# Side-chain replacements in an antibody Fv against a CZB domain

The site on this CZB domain-containing protein from Acidithiobacillus caldus poses a problem of mixed chemistry. Its helices and loops place acids, an arginine and histidines beside small alanines, so a binder must cover nonpolar patches while satisfying the polar groups around them. All structures and outcomes here are computed, without experimental confirmation.

Target: MANILEQASLPVPTLRAEDLPDHHHCAFGQWYDTLGQEQLGNRAEFRAIATPHQQLHIAGKQFLTALTQSDAQQQQSRNALKEAEGAVITALKQLREELQ

Starting Fv: VH: EVQLQESGPSLVKPSQTLSLTCSVTGDSITKHEASWIRKFPGNKLEYMGYITSSGRTYYHPSLKSRISITRDTSKNQYYLQLNSVTTEDTATYYCARGSLDYWGQGTSVTVSS VL: DIVLTQSPATLSVTPGDSVSLSCRASQSIAKALHWYQQKSHESPRLLIKYASTLESGIPSRFSGSGSGTDFTLSINSVETEDFGMYFCQQNYFLPLTFGGGTKLEIK

Predicted starting complex, target first:
């Protein structure tokens, strides 16, 4: 996540939207789809992670695309990315609370 | 053995509020989440929402302006409230435990003038 | 919302036949797919959870397979008590969604 936001400070971005994995193929997603489902799949707060996690990956790709666009578009995409990150963190905290 | 049983009115007039109760026996609801599901005429199932063991709720986006799911842990009951009903809310309503492994027997609700 | 497409809509068989019911998801749901049976005037009954895990108390003639977007419920040697509706349900994304059902009926 921090690596994606740092792309805005480069004169030529080193990551492109097409280089990012979707939510099934990142490290978290590979766990989420396999062992996570087996251990936690019956928990409502585990299921609640899927949508914000997918949105985080979409927002990351949108942010990298926006780096060649207007300052307003870059700021909008940065805000969307940070919002998506916050939603994932919130879902994870809620799951942790249900597991205690 | 865990059992869930829905109860409430079988007929509700349009624009009124539908209120249903899910009574649970055989286990404490404080340890589980519950969901409400409805089956429309024509066999279409719709997931309505859930309430977690800590009392947090989720509602289907199409319903969230008019649905409320609550519980009373001292009575071991869950509740569904659906406001401003129309004839399209005619369905059999079910409560189910967590991962939808235990279902109540269902209660049929008709919305009609 | 994840759309689950079940096929066929109706399957007419004779007791003793073996059958397969299909459920296809509009995007990958990993193995988070459950199968239910619902007979007339009864509640849905969980048969298979997580694509392939047989629920306790369900006869071993039922089995499930698949991952990602394509899932199958198999019934080996259908018995008269097996006729009714079969629904798939995805448990990966909120809102949870159900397929339109397959009616298993006697030929």
């Amino acid at each position: 996540m921090a690596n994606i936001l740092e792309q805005a400070s480069l004169p030529v971005p080193t990551l492109r939207a097409e280089d990012l994995p979707d939510h099934h193929h990142c490290a978290f997603g590979q766990w989420y789809d396999t062992l996570g489902q087996e251990q936690l799949g019956n928990r409502a707060e585990f299921r609640a992670i899927a949508t914000p996690h997918q949105q985080l990956h979409i927002a990351g790709k949108q942010f990298l695309t926006a780096l060649t666009q207007s300052d307003a578009q870059q700021q909008q995409s940065r805000n969307a990315l940070k919002e998506a990150e916050g939603a994932v963190i919130t879902a994870l905290k809620q799951l942790r609370e249900e597991l205690q | 053995e865990v059992q869930l049983q829905e109860s409430g009115p079988s007929l509700v007039k349009p624009s009124q509020t539908l209120s249903l109760t899910c009574s649970v026996t055989g286990d404490s609801i404080t340890k589980h989440e519950a969901s409400w599901i409805r089956k429309f005429p024509g066999n279409k199932l719709e997931y309505m929402g859930y309430i977690t063991s800590s009392g947090r709720t989720y509602y289907h986006p199409s319903l969230k302006s008019r649905i409320s799911i609550t519980r009373d842990t001292s009575k071991n009951q869950y509740y569904l409230q659906l406001n401003s009903v129309t004839t399209e809310d005619t369905a059999t309503y079910y409560c189910a435990r967590g991962s939808l492994d235990y279902w109540g027997q269902g209660t049929s609700v008709t919305v009609s003038s | 919302d994840i759309v689950l497409t079940q096929s066929p809509a109706t399957l007419s068989v004779t007791p003793g036949d073996s059958v397969s019911l299909s459920c296809r998801a509009s995007q990958s749901i990993a193995k988070a797919l459950h199968w239910y049976q619902q007979k007339s005037h009864e509640s849905p009954r969980l048969l298979i959870k997580y694509a392939s895990t047989l629920e306790s108390g369900i006869p071993s003639r039922f089995s499930g397979s698949g991952s990602g977007t394509d899932f199958t419920l198999s019934i080996n040697s259908v018995e008269t008590e097996d006729f009714g509706m079969y629904f798939c349900q995805q448990n990966y994304f909120l809102p949870l969604t159900f397929g339109g059902g397959t009616k298993l009926e006697i030929k």

Numbering is sequential along each chain. Antibody residues are marked VH or VL, and unmarked residues belong to the target.

## 1. VH Leu100Ala / VL Leu96Tyr

VH Leu100, in CDR-H3, has no steady target contact, and VL Leu96, in CDR-L3, only grazes Arg47. Predicted binding is stronger than for the starting design, and this mutant becomes the running best.

VL Tyr96 packs against Arg47 and hydrogen-bonds to it, while VH Ala100 remains out of contact. VH Glu33 loses its hold on Ala44, and VH Thr52 its packing on Glu45. The tyrosine probably outweighs these losses, since its ring and hydroxyl both suit arginine, but neither replacement is tested alone.

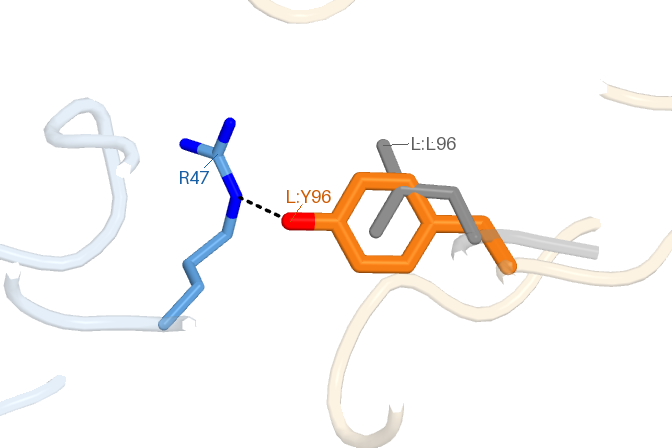
VL Leu96Tyr beside Arg47, with the old side chain gray, the new one orange and the target blue. Here and below, any dashes link polar atoms that lie close in one sampled model; the text counts only contacts that most of the models share.

## 2. VH Thr52Leu / VL Tyr96Leu

VH Thr52, in CDR-H2, brushes Ala44 and Glu45, while VL Tyr96 holds Arg47. The mutant is expected to be a weaker binder than the running best.

VH Leu52 packs on Glu45. VL Leu96 still packs on Arg47 but cannot hydrogen-bond, and the salt bridge from VH Glu33 disappears. Minor gains elsewhere apparently fail to offset the lost polar contacts with Arg47.

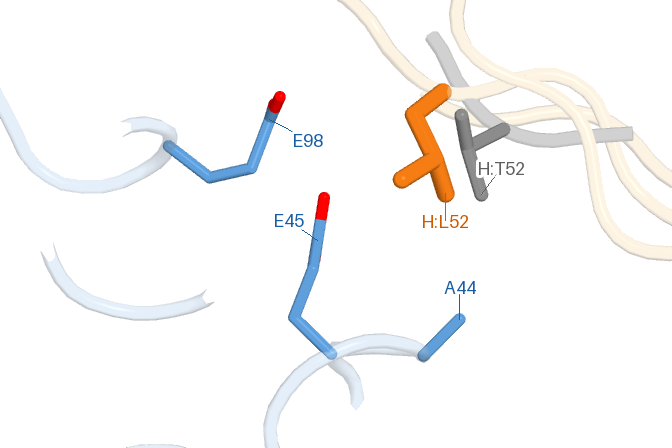
VH Thr52Leu with Ala44, Glu45 and Glu98.

## 3. VH Glu33Leu / VL Ser28Leu

VH Glu33, in CDR-H1, forms the salt bridge to Arg47. VL Ser28, in CDR-L1, packs on His24 and shares a backbone hydrogen bond with it. Predicted binding is far weaker.

The complex cannot be modelled reliably. Leaving Arg47 without its countercharge is a plausible cause, though added bulk near His24 may contribute.

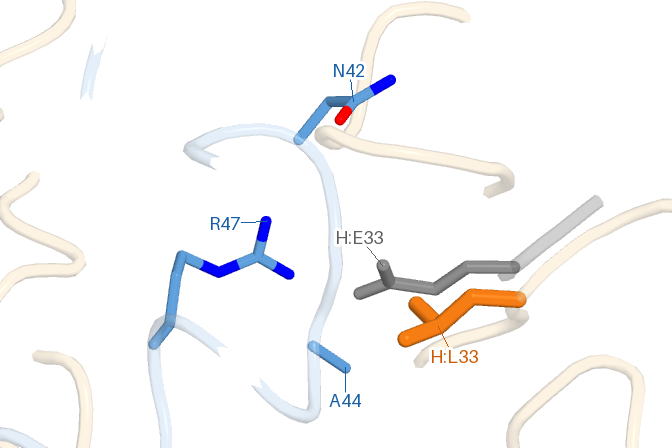
VH Glu33Leu with Asn42, Ala44 and Arg47.

## 4. VH Thr52Ile / VL Tyr92Leu

VH Thr52 lies at the edge of contact. VL Tyr92, in CDR-L3, hydrogen-bonds to His24 and Asp33 and packs against both, as well as Tyr32 and Ala50. The result is much weaker predicted binding.

No dependable binding mode emerges. Leucine lacks both the flat ring and the hydroxyl, making the tyrosine's loss the likelier cause.

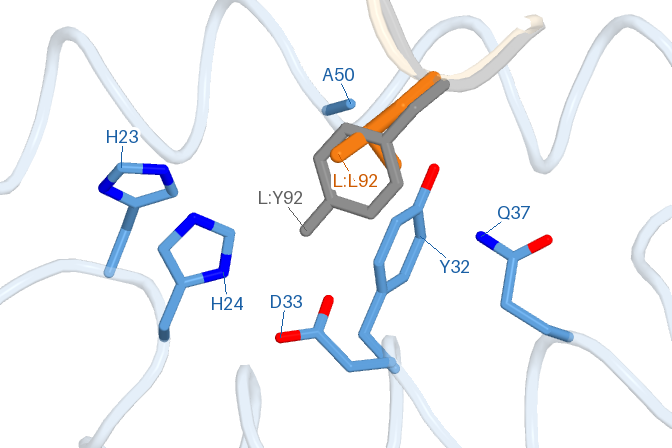
VL Tyr92Leu near His24, Tyr32, Asp33 and Ala50.

## 5. VL Ala30Ser / VL Tyr50Arg

VL Ala30, in CDR-L1, rests on Asp33. VL Tyr50, in CDR-L2, packs on Gly41 and hydrogen-bonds to its backbone. Predicted binding is about the same, and the running best stands.

VL Ser30 adds a hydrogen bond to the Asp33 backbone, while VL Arg50 leaves Gly41 and skims Gln37 and Glu38. Gain and loss may cancel.

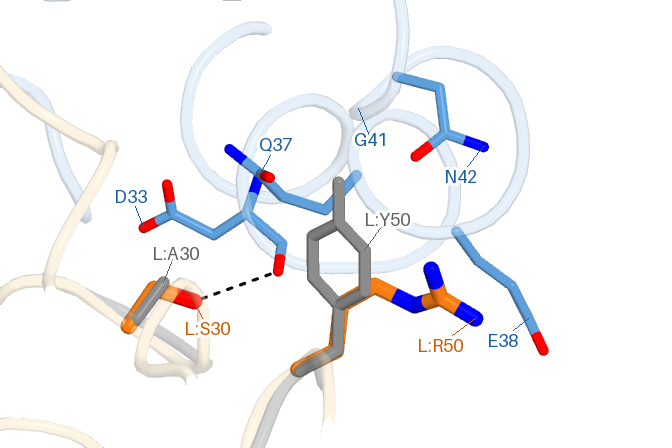
VL Tyr50Arg and VL Ala30Ser with Asp33, Gln37, Glu38 and Gly41.

## 6. VL Ala32Gly / VL Tyr92Ser

VL Ala32, in CDR-L1, lightly touches Gln37, and VL Tyr92 bridges His24 and Asp33. This mutant is expected to be a far weaker binder.

Its placement is uncertain. Serine keeps a hydroxyl but is presumably too short to span the site, and glycine may also loosen its loop.

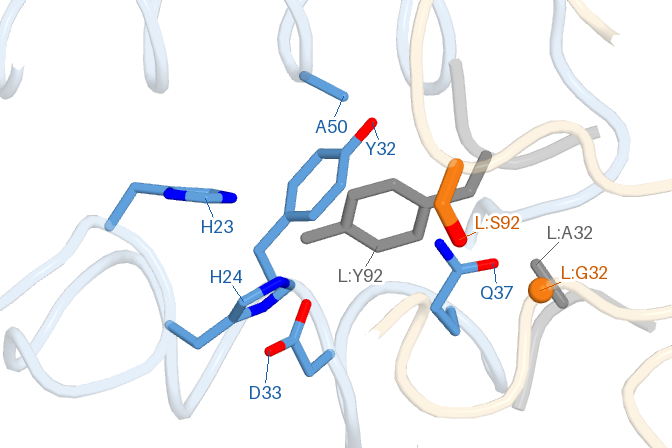
VL Tyr92Ser and VL Ala32Gly near His24, Tyr32, Asp33 and Gln37.

## 7. VH Ser54Thr / VL Phe93Tyr

VH Ser54, in CDR-H2, hydrogen-bonds to Glu98. VL Phe93, in CDR-L3, packs on His23, Ala50, Thr51 and Gln54. Predicted binding is essentially unchanged, so neither replacement is kept.

VH Thr54 retains the bond and adds packing on Glu98. VL Tyr93 hydrogen-bonds to His23 and His24 but no longer packs on His23 or Thr51, which may make an even trade.

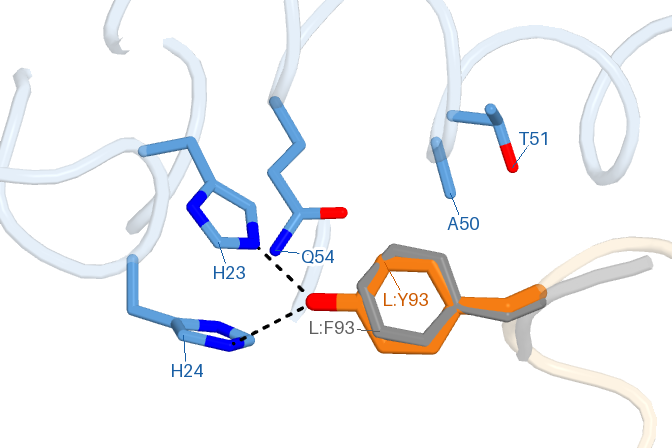
VL Phe93Tyr with His23, His24, Ala50, Thr51 and Gln54.

## 8. VL Ser28Gly / VL Tyr50Trp

VL Ser28 contacts His24, and VL Tyr50 contacts Gly41. The mutant is expected to bind about as well as the running best, which stays.

VL Gly28 loses the packing but keeps the backbone hydrogen bond, which needs no side chain. VL Trp50 exchanges the Gly41 hydrogen bond for extra packing on Gln37, and VL Leu94 gains a backbone bond to Thr51. Both altered positions appear tolerant.

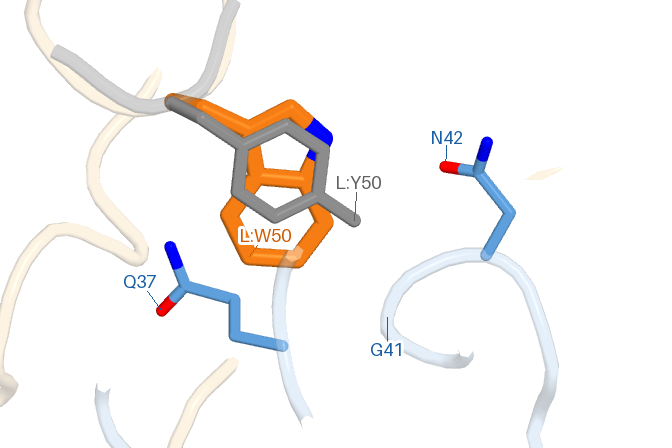
VL Tyr50Trp with Gln37, Gly41 and Asn42.

## 9. VL Tyr92Phe / VL Leu94His

VL Tyr92 directs its hydroxyl to His24 and Asp33, while nearby VL Leu94 just reaches Ala48 and Thr51. Predicted binding is weaker.

VL Phe92 packs on His24, Tyr32, Gln37 and Ala50 without either hydrogen bond, and VL His94 finds no steady partner. The ring seems to preserve the fit while the hydroxyl adds strength, although the histidine may share in the loss.

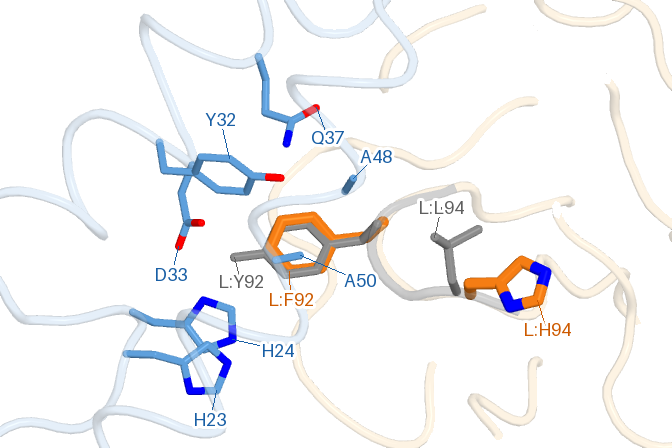
VL Tyr92Phe and VL Leu94His near His24, Tyr32, Asp33, Ala48 and Ala50.

## 10. VH Ser99Ala / VL Tyr92Asp

VH Ser99, in CDR-H3, grazes Asn42 and Arg47, and VL Tyr92 lies against Asp33 and its neighbours. A far weaker binder is predicted.

The model gives no trustworthy arrangement. Aspartate removes the ring and would bring negative charge near Asp33, both probably unfavorable.

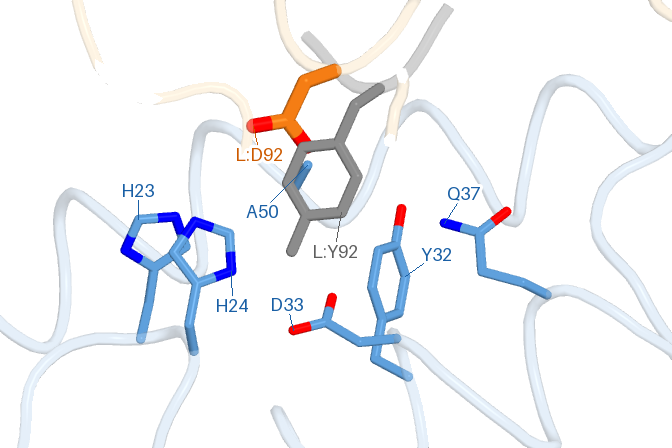
VL Tyr92Asp near His24, Tyr32, Asp33 and Ala50.

## 11. VH Ser99Ala / VL Tyr96Leu

VH Ser99 has only marginal contacts, whereas VL Tyr96 packs and hydrogen-bonds at Arg47. Together the replacements give weaker predicted binding.

Both new residues merely brush Arg47, and VL Asn91 gains a bond to the Gly41 backbone. The decline matches mutant 2, which points to their shared loss of VL Tyr96.

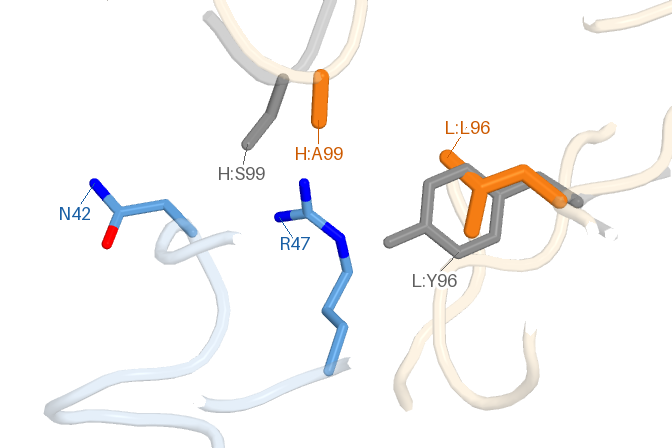
VL Tyr96Leu and VH Ser99Ala with Asn42 and Arg47.

## 12. VL Asn91Gln / VL Phe93Thr

In CDR-L3, VL Asn91 packs on Arg47 and VL Phe93 covers the patch around Ala50. The mutant is expected to be a weaker binder.

VL Gln91 hardly reaches Arg47, and VL Thr93 only skims Ala50 and Thr51. VL Gln27 loses its hydrogen bond to Gln54, though VL Tyr50 gains one to the Asn42 backbone. Reduced packing probably explains the decline.

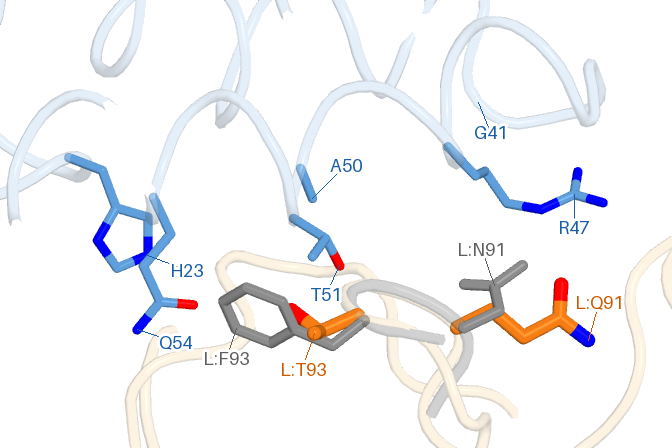
VL Phe93Thr and VL Asn91Gln with His23, Arg47, Ala50, Thr51 and Gln54.

## 13. VH Ile29Asn / VL Tyr50Arg

VH Ile29, in CDR-H1, makes no steady target contact, and VL Tyr50 sits on Gly41. Predicted binding is stronger, and both replacements enter the running best.

VH Asn29 stays out of contact, VL Arg50 lightly touches Gln37 and Glu38, and VH Arg56 gains a salt bridge to Glu97. Charge complementarity may help, but mutant 5 also carries VL Arg50 without benefit, so the contacts leave the gain partly unexplained.

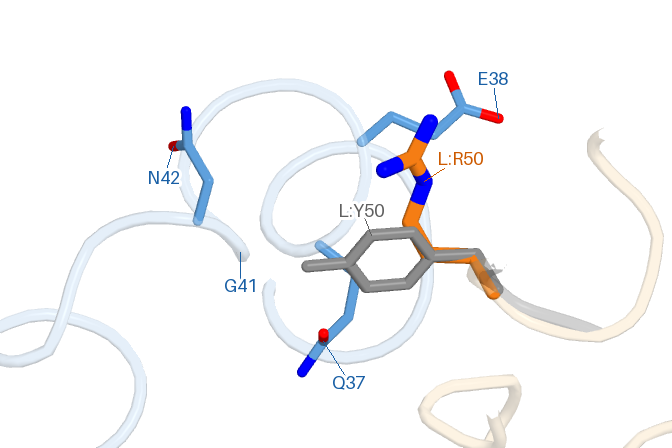
VL Tyr50Arg with Gln37, Glu38, Gly41 and Asn42.

## 14. VH Thr52Leu / VL Phe93Tyr

VH Thr52 brushes Ala44 and Glu45, and VL Phe93 packs on His23, Ala50, Thr51 and Gln54. The mutant is expected to be a stronger binder and becomes the running best.

VH Leu52 packs on Ala44 and Glu45, while VL Tyr93 hydrogen-bonds to His23 and still covers Ala50 and Gln54. These gains apparently outweigh the lost bonds from VH Ser54 and VH Arg56 to Glu98. Each replacement appears earlier in a pair that brings no improvement, so the benefit may depend on context.

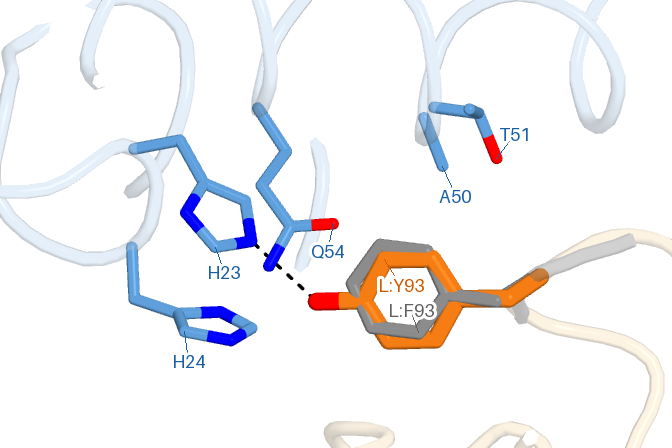
VL Phe93Tyr with His23, His24, Ala50, Thr51 and Gln54.

## 15. VH Ser54Asn / VL Ala32Pro

VH Ser54 now only grazes Glu98, as VL Ala32 does Gln37. Predicted binding holds about level, and the running best is retained.

VH Asn54 brushes Glu45, and both VL Pro32 and VL Arg50 pack on Gln37. Extra contact there seems to add little.

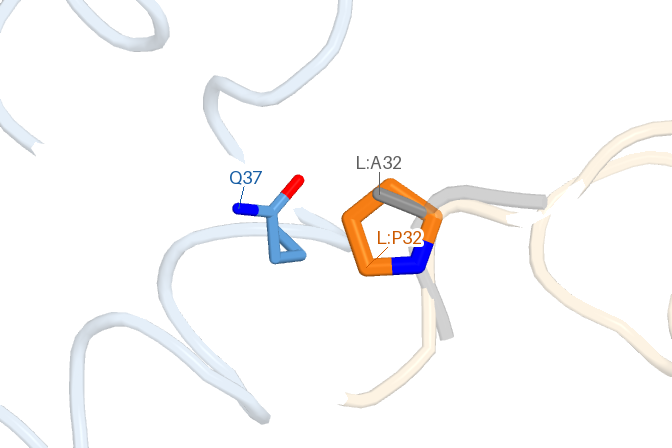
VL Ala32Pro beside Gln37.

## 16. VL Tyr92Leu / VL Tyr93Leu

VL Tyr92 hydrogen-bonds to His24 and Asp33, and VL Tyr93 to His23, each with surrounding packing. Predicted binding is far weaker.

VL Leu92 touches only Tyr32, VL Leu93 keeps Ala50 and Gln54, and VH Tyr50 leaves Ala44. Neither leucine can hydrogen-bond through its side chain, suggesting that nonpolar bulk alone is insufficient here.

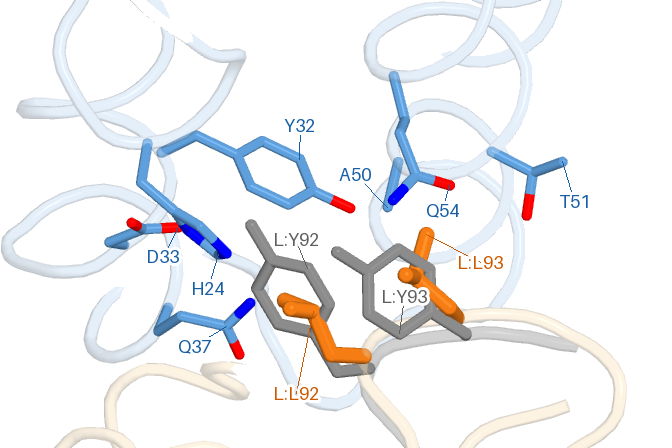
VL Tyr92Leu and VL Tyr93Leu near His24, Tyr32, Asp33, Ala50 and Gln54.

## The final design and the target's preferences

Mutant 14 is the best overall, with a confidently modelled interface and far stronger predicted binding than the start. It carries VH Ile29Asn / VH Thr52Leu / VH Leu100Ala and VL Tyr50Arg / VL Phe93Tyr / VL Leu96Tyr.

Final Fv: VH: EVQLQESGPSLVKPSQTLSLTCSVTGDSNTKHEASWIRKFPGNKLEYMGYILSSGRTYYHPSLKSRISITRDTSKNQYYLQLNSVTTEDTATYYCARGSADYWGQGTSVTVSS VL: DIVLTQSPATLSVTPGDSVSLSCRASQSIAKALHWYQQKSHESPRLLIKRASTLESGIPSRFSGSGSGTDFTLSINSVETEDFGMYFCQQNYYLPYTFGGGTKLEIK

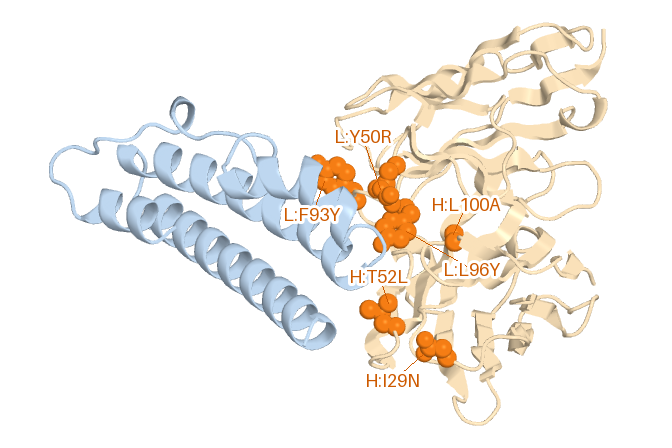
The final complex, with the target pale blue, the Fv pale orange and the side chains that differ from the start as orange spheres.

The predictions favor an interface built on CDR-L3 aromatics. VL position 92 is best served by tyrosine, with its ring against Tyr32 and Ala50 and its hydroxyl at His24 and Asp33. VL position 93 suits an aromatic ring over Ala50 and Gln54. Arg47 is best met by VL Tyr96 and acidic VH Glu33, with VL Asn91 alongside. The favored design also places VH Leu52 on Ala44 and Glu45, and arginines at VH 56 and VL 50 near Glu97 and Glu38, although their individual contributions are unresolved.

VL positions 28, 30 and 50 and VH position 54 appear more forgiving. The predictions argue against exchanging the CDR-L3 aromatics for small, aliphatic or acidic side chains, and against depriving Arg47 of its polar partners.